# Fitting a helical minibinder to an ABM domain-containing protein

A target lysine stood out at this binding site: despite its charged tip, it was surrounded by leucine and phenylalanine side chains from the binder. The target was an ABM domain-containing protein from Rivularia sp. PCC 7116, and the binder was a 64-residue miniprotein. All structures and binding effects here were computed, not measured, and may be mistaken.

Target sequence: MDAKTTFQSKEFKQKEVIMSGQQTQQTLQQRLHSTLDNPNQPFALLTTVRVKDKAAGDRLEAAMQTVVEKSRQEAGNITYHVNRDANDPTIFYFYDRWNSIDAVDFHEQTEYFKAGLVVLKEVIAEPPTTTILQIAY

Starting binder: DDDDDDDDKRRKLLIFAIWFYQNFGNRLDDDDLEELADLIEEGQGGPDAADWIRRMEKLLKKIL

The predicted pose of the binder on its target:
């Protein structure tokens, strides 16, 4: 079995196996390219994150202060907001706007994004969900 | 008590690993991607939680 064939087979097989009974999923980058007609058009992301309890939420909130501050300094970021549900302290809504797909690509490679993932790993209770949004206003 | 904590930790870690693999797997080189996928598949099978947790956390520490 040559390396190229093995690589392609592993990648596609693992996605299906990992998601037993679920549709084939795309990476966020793949979803952006398939959803947006122009890779340089502005867009927004709405991400819902559920954590296990209020203390986990307090920890995530504290960690996100630096992520928000640094993300807003990125040339490709239009805005970045982290919000908590007013009635349920375990639910977060991330709303962030970007000038281009490349802006999100850059954002995902920053050290503060990765640091946020480390904290998220420790606190999440459910898979986060992300919706790609057209900016209406 | 300890077993219940390990089972809960394995479940949460599996949730994160699957989500990360699906959304950001393009960020990993081929060897790390394959290892992550293999560990995810193994974790869904109900392995000895303590050993699996140790191996998954080691990989995630390397890639995050």
């Amino acid at each position: 079995m040559d390396a190229k064939t093995t690589f392609q087979s592993k990648e596609f097989k693992q996605k299906e196996v990992i998601m037993s009974g679920q549709q084939t999923q795309q990476t966020l980058q793949q979803r952006l390219h398939s959803t947006l007609d122009n890779p340089n058009q502005p867009f927004a992301l709405l991400t819902t994150v559920r954590v296990k309890d209020k203390a986990a939420g307090d920890r995530l909130e504290a960690a996100m202060q630096t992520v928000v501050e640094k993300s807003r300094q990125e040339a490709g970021n239009i805005t970045y907001h982290v919000n908590r549900d007013a009635n349920d302290p375990t639910i977060f809504y991330f709303y962030d706007r970007w000038n281009s797909i490349d802006a999100v690509d850059f954002h995902e490679q920053t050290e503060y994004f990765k640091a946020g993932l480390v904290v998220l790993k420790e606190v999440i209770a459910e898979p986060p969900t992300t919706t790609i949004l057209q900016i209406a206003y | 008590d300890d077993d219940d904590d390990d089972d809960d930790k394995r479940r949460k870690l599996l949730i994160f690993a699957i989500w990360f693999y699906q959304n950001f797997g393009n960020r990993l080189d081929d060897d790390d991607l394959e290892e992550l996928a293999d560990l995810i598949e193994e974790g869904q099978g109900g392995p000895d939680a303590a050993d699996w947790i140790r191996r998954m956390e080691k990989l995630l520490k390397k890639i995050l």

The binder's first helix supplied most of the starting interface. Its Phe16, Trp19 and Phe20 covered a patch formed by the target's Leu117, Leu120 and that lysine, Lys121. Farther along, binder Asn23 made a backbone-to-backbone hydrogen bond with target Leu28. Each round altered the baseline, meaning the best design so far, and was judged against it.

## Round 1: Position 27

Changing binder arginine 27 to tyrosine increased predicted affinity. The arginine had formed salt bridges with target Asp105 and Glu108. Tyrosine hydrogen-bonded to both, still lay against Glu108 and added packing with target Gln109, so its ring may have covered more surface while satisfying the same acids. Elsewhere, binder Glu57 gained a salt bridge to target Lys121. This design became the baseline.

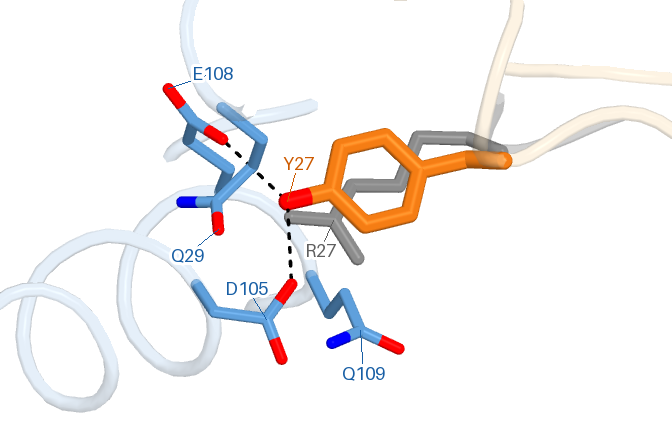
Arginine 27 (gray, old) to tyrosine (orange, new), with target Gln29, Asp105, Glu108 and Gln109 in blue. Only one of the repeated predictions is pictured each time, with dashes for its possible hydrogen bonds; only those that persist from model to model count as bonds in the text.

## Round 2: Position 57

The substitution of glutamate 57 to leucine was predicted to weaken binding greatly. In the binder's third helix, leucine could not keep the salt bridge to target Lys121 and only grazed it. The hydrogen bonds from binder Trp19 and Asn23 to the backbones of target Pro128 and Leu28 also disappeared, so the cost may have extended beyond the charge pair.

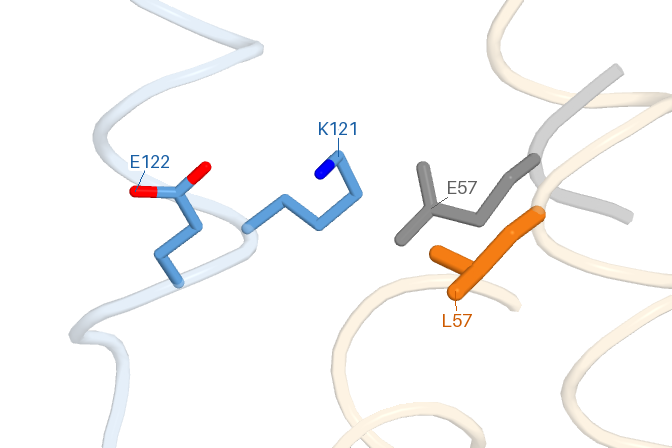
Glutamate 57 to leucine, beside target Lys121 and Glu122.

## Round 3: Position 3

Changing aspartate 3 to glutamate left predicted affinity about the same. The aspartate, near the binder's amino terminus, had paired with target Lys52, whereas the longer acid found no lasting partner. That salt bridge apparently contributed little. The baseline kept Asp3.

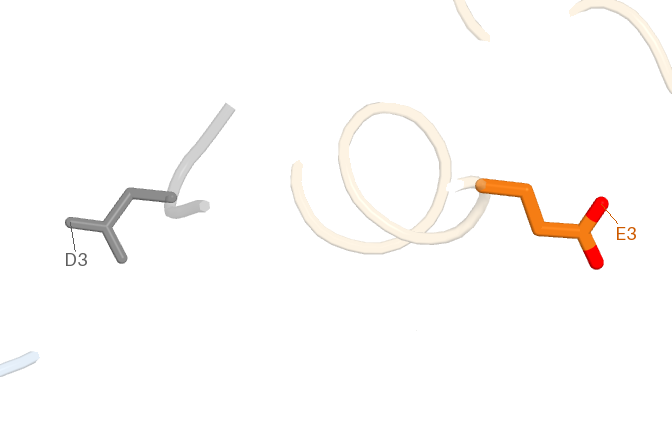
Aspartate 3 to glutamate, with the old binder laid onto the new pose and no target residue near enough to draw.

## Round 4: Position 16

With phenylalanine 16 changed to tryptophan, predicted affinity decreased sharply. Phenylalanine had rested against target Leu117, Lys121 and Ile124. Tryptophan kept these, reached Leu120 and donated a hydrogen bond to the Leu117 backbone. The contacts did not explain the loss, a reminder that touching more of a target need not improve a design.

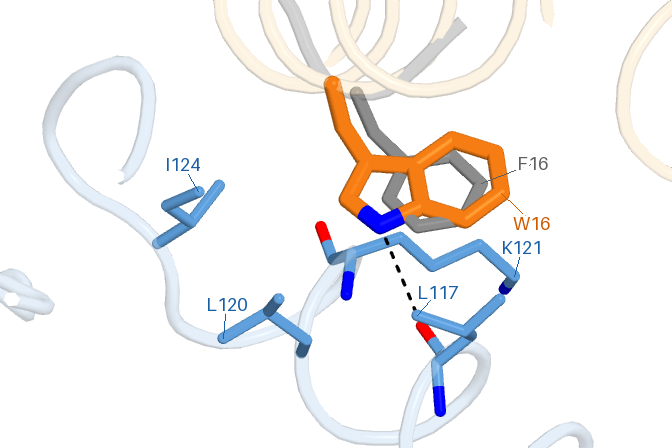
Phenylalanine 16 to tryptophan, among target Leu117, Leu120, Lys121 and Ile124.

## Round 5: Position 34

Shortening glutamate 34 to aspartate made no appreciable difference to predicted affinity. This second-helix position, previously without a stable contact, gained a salt bridge to target Lys13. Charged groups give up favorable interactions with water when they pair, which may have offset the gain. The substitution was not kept.

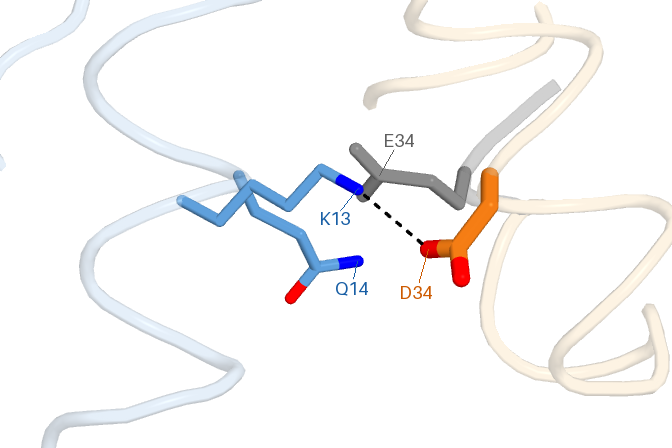
Glutamate 34 to aspartate, near target Lys13 and Gln14.

## Round 6: Positions 15, 23, 40 and 64

Isoleucine 15 to valine, asparagine 23 to glutamine, isoleucine 40 to leucine and leucine 64 to isoleucine were together predicted to weaken binding. The smaller Val15 held target Glu126 and Pro127 but lost Ile124, while binder Ile64 traded target Val118 for Lys114. Binder Gln23 preserved the backbone bond, and Leu40 remained peripheral. Poorer packing was plausible, though no single substitution could be blamed.

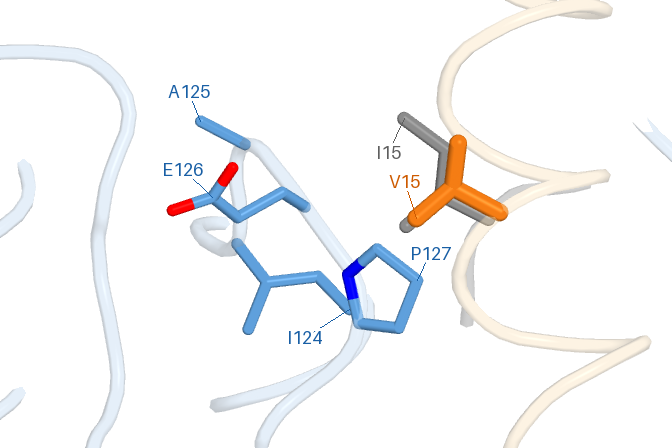
Isoleucine 15 to valine, against target Ile124, Ala125, Glu126 and Pro127.

## Round 7: Position 21

Changing tyrosine 21 to aspartate caused a large decrease in predicted affinity. In the baseline, the ring lay against Ile18 and Met19 in a target loop. The variant could not be placed reliably on the target, so its contacts were unknown. A short, charged side chain was probably a poor match for those nonpolar neighbors.

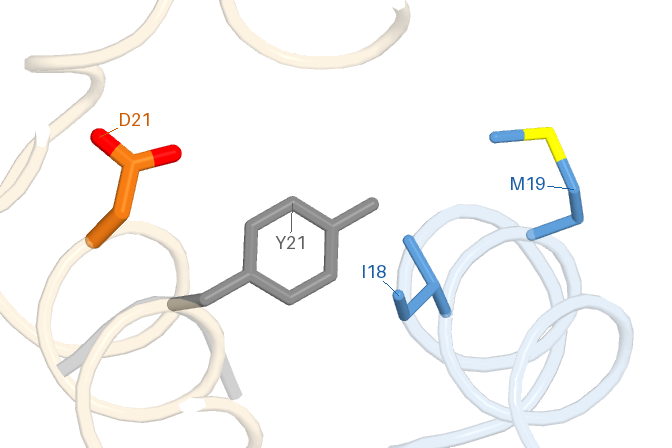
Tyrosine 21 to aspartate, with target Ile18 and Met19.

## Round 8: Position 15

Isoleucine 15 to phenylalanine was predicted to weaken binding. Like valine in round 6, the ring retained target Glu126 and Pro127 but gave up Ile124. Since a smaller and a larger residue lost the same contact, this loop seemed to favor isoleucine's particular shape.

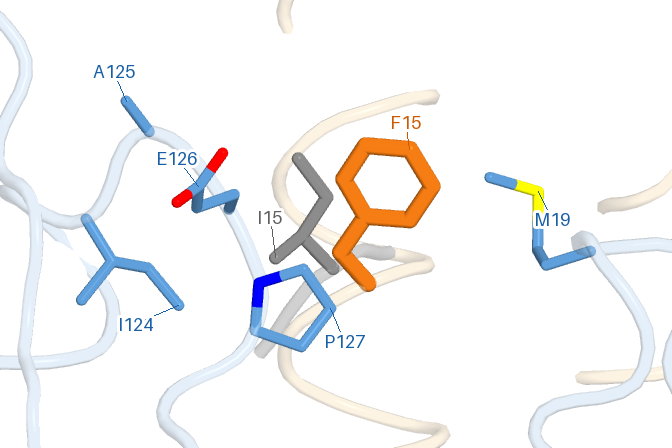
Isoleucine 15 to phenylalanine, near target Met19 and Ile124 through Pro127.

## Round 9: Positions 3, 15, 27 and 40

This round combined aspartate 3 to glutamine, isoleucine 15 to phenylalanine, tyrosine 27 to histidine and isoleucine 40 to tryptophan. Predicted affinity decreased greatly. Binder His27 bonded to target Asp105 but lacked tyrosine's contacts with Glu108 and Gln109, and binder Phe15 again missed target Ile124. Although the new tryptophan reached target Met19, the binder shifted and lost its hydrogen bonds to target Leu28 and Pro128. Only Phe15 had been tested alone, with a smaller penalty, so the others probably contributed.

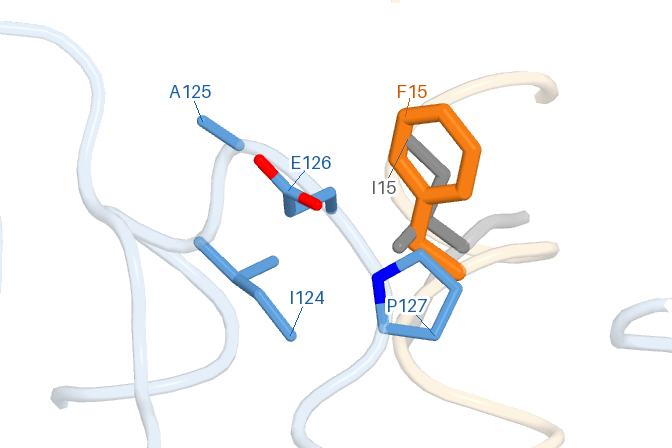
Isoleucine 15 to phenylalanine, alongside target Ile124, Ala125, Glu126 and Pro127.

## Round 10: Position 44

When glutamine 44 was changed to lysine, predicted affinity held roughly steady. Glutamine had only brushed target Val17 from the second helix, and lysine made no persistent contact, so little was lost or gained. The baseline stood.

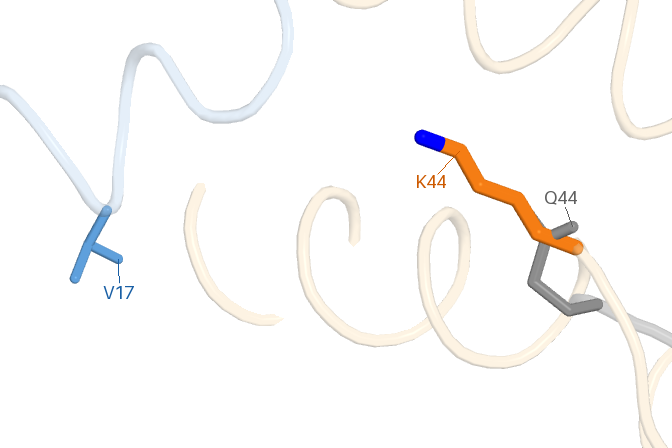
Glutamine 44 to lysine, near target Val17.

## Round 11: Position 24

Changing phenylalanine 24 to isoleucine was predicted to weaken binding severely. Both side chains contacted target Glu108 and Phe113, but the binder moved. Its Gln22 replaced Asn23 as the backbone partner of target Leu28, and the bond to target Pro128 vanished. The flat ring may have seated the helix in a way that a branched side chain could not.

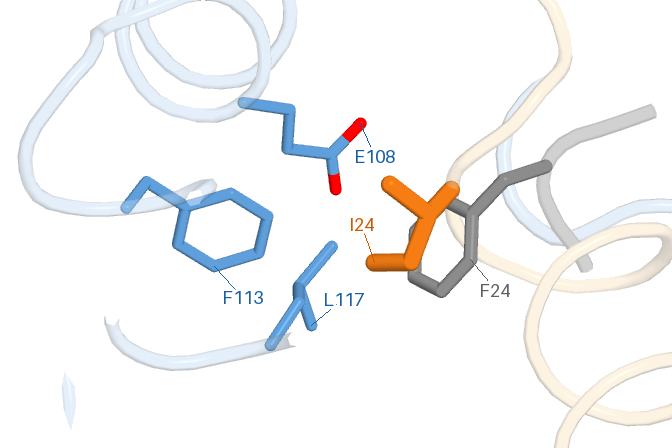
Phenylalanine 24 to isoleucine, facing target Glu108, Phe113 and Leu117.

## Round 12: Positions 3, 13, 22 and 64

Aspartate 3 to threonine, leucine 13 to phenylalanine, glutamine 22 to asparagine and leucine 64 to glutamine together decreased predicted affinity steeply. The original leucines had covered target Leu117, Val118 and Lys121, and binder Gln22 had touched target Gln25. No trustworthy arrangement emerged for the variant. Disrupted nonpolar packing was one possible cause, but the substitutions' effects could not be separated.

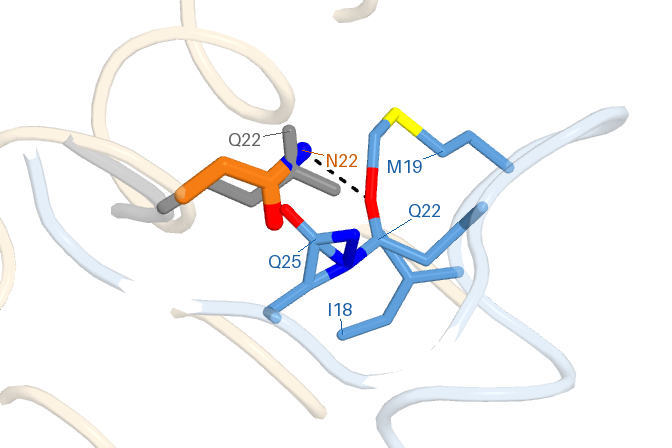
Binder glutamine 22 to asparagine, with the target's Ile18, Met19, Gln22 and Gln25.

## Round 13: Positions 11, 20, 24 and 41

The substitutions were arginine 11 to lysine, phenylalanine 20 to methionine, phenylalanine 24 to tryptophan and glutamate 41 to leucine. The set was predicted to weaken binding greatly. Position 11 stayed out of contact, and Leu41 settled against target Val17. Binder Met20 lost target Leu117, which the bulkier Trp24 now reached along with Phe113 and Lys114. Trp24 also bonded to the target's Glu108 backbone, but the bonds to target Leu28 and Pro128 were lost. As in round 11, reshaping this aromatic face may have disturbed the fit.

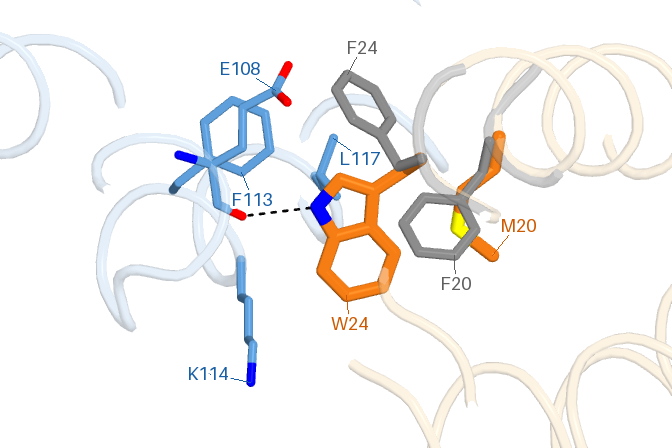
Phenylalanine 24 to tryptophan and phenylalanine 20 to methionine, with target Glu108, Phe113, Lys114 and Leu117.

## Round 14: Position 12

Trimming lysine 12 to alanine left predicted affinity essentially unchanged. It removed a positive charge near target Lys52, leaving light contact with Lys52, Lys121 and Ile124, while binder Trp19 lost its bond to target Pro128. These effects were perhaps small, or canceled out. Alanine was not adopted.

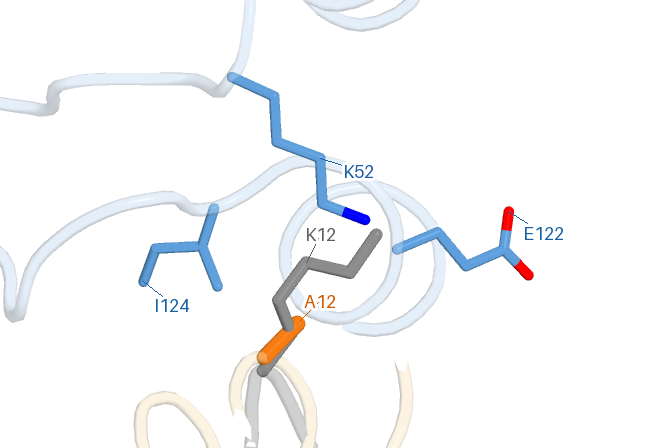
Lysine 12 to alanine, near target Lys52, Glu122 and Ile124.

## Round 15: Positions 16, 21, 37 and 57

With phenylalanine 16 to arginine, tyrosine 21 to alanine, alanine 37 to aspartate and glutamate 57 to glutamine, predicted affinity decreased sharply. The set removed the rings facing target Leu117 and Ile18, put a charge near Ile18 and neutralized the partner of target Lys121. The resulting complex was too uncertain to interpret, although binder positions 16, 21 and 57 had each been sensitive alone.

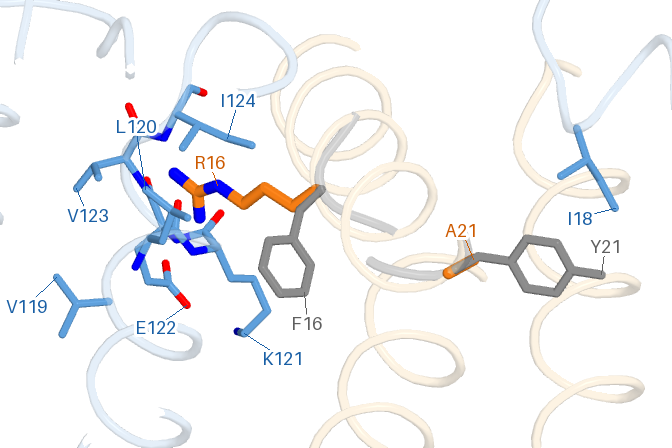
Phenylalanine 16 to arginine and tyrosine 21 to alanine, laid onto the earlier design's pose near target Ile18 and Val119 through Ile124.

## Round 16: Position 37

Alanine 37 to asparagine had little effect on predicted affinity. Alanine had skimmed target Ile18, whereas asparagine leaned against target Lys15. That contact apparently offered no net benefit, and the baseline retained alanine.

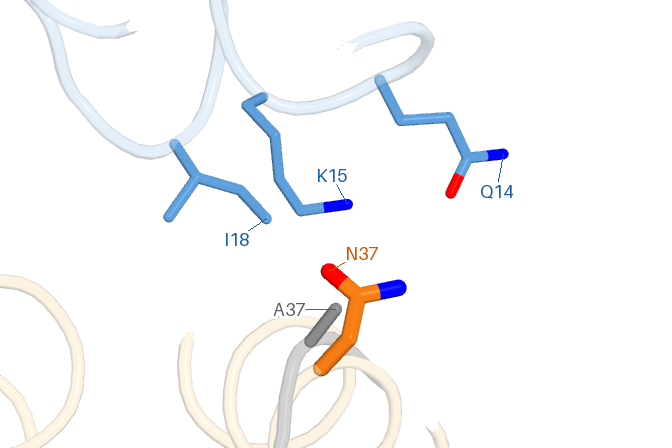
Alanine 37 to asparagine, beside target Gln14, Lys15 and Ile18.

## Round 17: Positions 12, 25, 33 and 44

Lysine 12 to glycine, glycine 25 to serine, leucine 33 to arginine and glutamine 44 to arginine were jointly predicted to strengthen binding. Binder Arg44 lay along target Ile18 and hydrogen-bonded to its backbone, which lysine had not done in round 10. Gly12 removed the like charge near target Lys52, Ser25 lightly touched target Gln14 and Thr27, and binder Arg33 found no regular partner.

Arg44 offered a plausible explanation, but no variant isolated it. The gain came despite losing the hydrogen bond to target Pro128 and the salt bridge to target Lys121, suggesting that neither was essential. All four substitutions were kept.

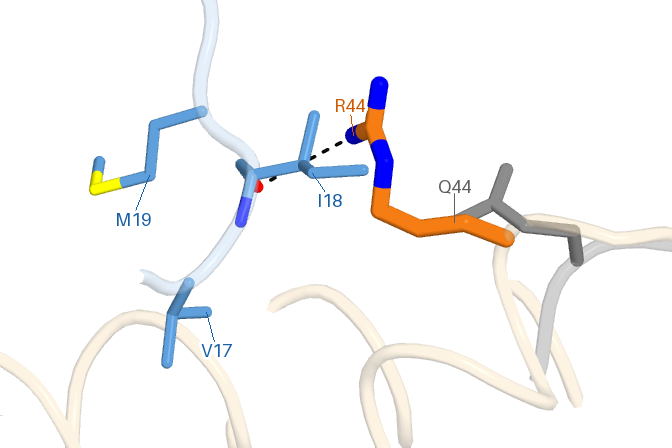
Glutamine 44 to arginine, with target Val17, Ile18 and Met19.

## The resulting design and the target's preferences

The best design came from round 17 and also carried Tyr27 from round 1. Its predicted affinity was higher than the starting binder's, and its interface was modelled with confidence.

Final binder: DDDDDDDDKRRGLLIFAIWFYQNFSNYLDDDDREELADLIEEGRGGPDAADWIRRMEKLLKKIL

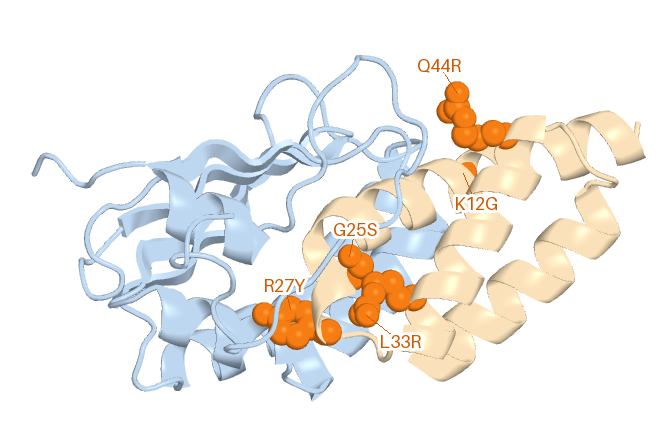
The whole final complex, with the target pale blue, the binder pale orange and side chains that differ from the start as orange spheres.

The predictions favored a first helix with a closely fitted nonpolar face. Binder Phe16, Trp19 and Phe20 covered the target's Leu117 patch, flanked by Leu13, Leu60 and Leu64, though of these only Phe16 was varied alone. Isoleucine suited position 15 against target Ile124, phenylalanine suited position 24 against target Phe113, and tyrosine suited position 21 beside the target's Val17 to Met19 loop.

Around that core, the predictions favored tyrosine at 27, bonding to target Asp105 and Glu108, and glutamate over leucine at 57. Arginine at 44 was favored as part of a group. The backbone bond from binder Asn23 to target Leu28 appeared worth preserving, since every variant seen to lose it fared much worse.

Adding or removing peripheral salt bridges at positions 3 and 34 changed little. The changes to avoid, by these predictions, were putting an acid against the nonpolar loop and resizing the side chains at 15, 16 or 24, even when the replacement made more contacts.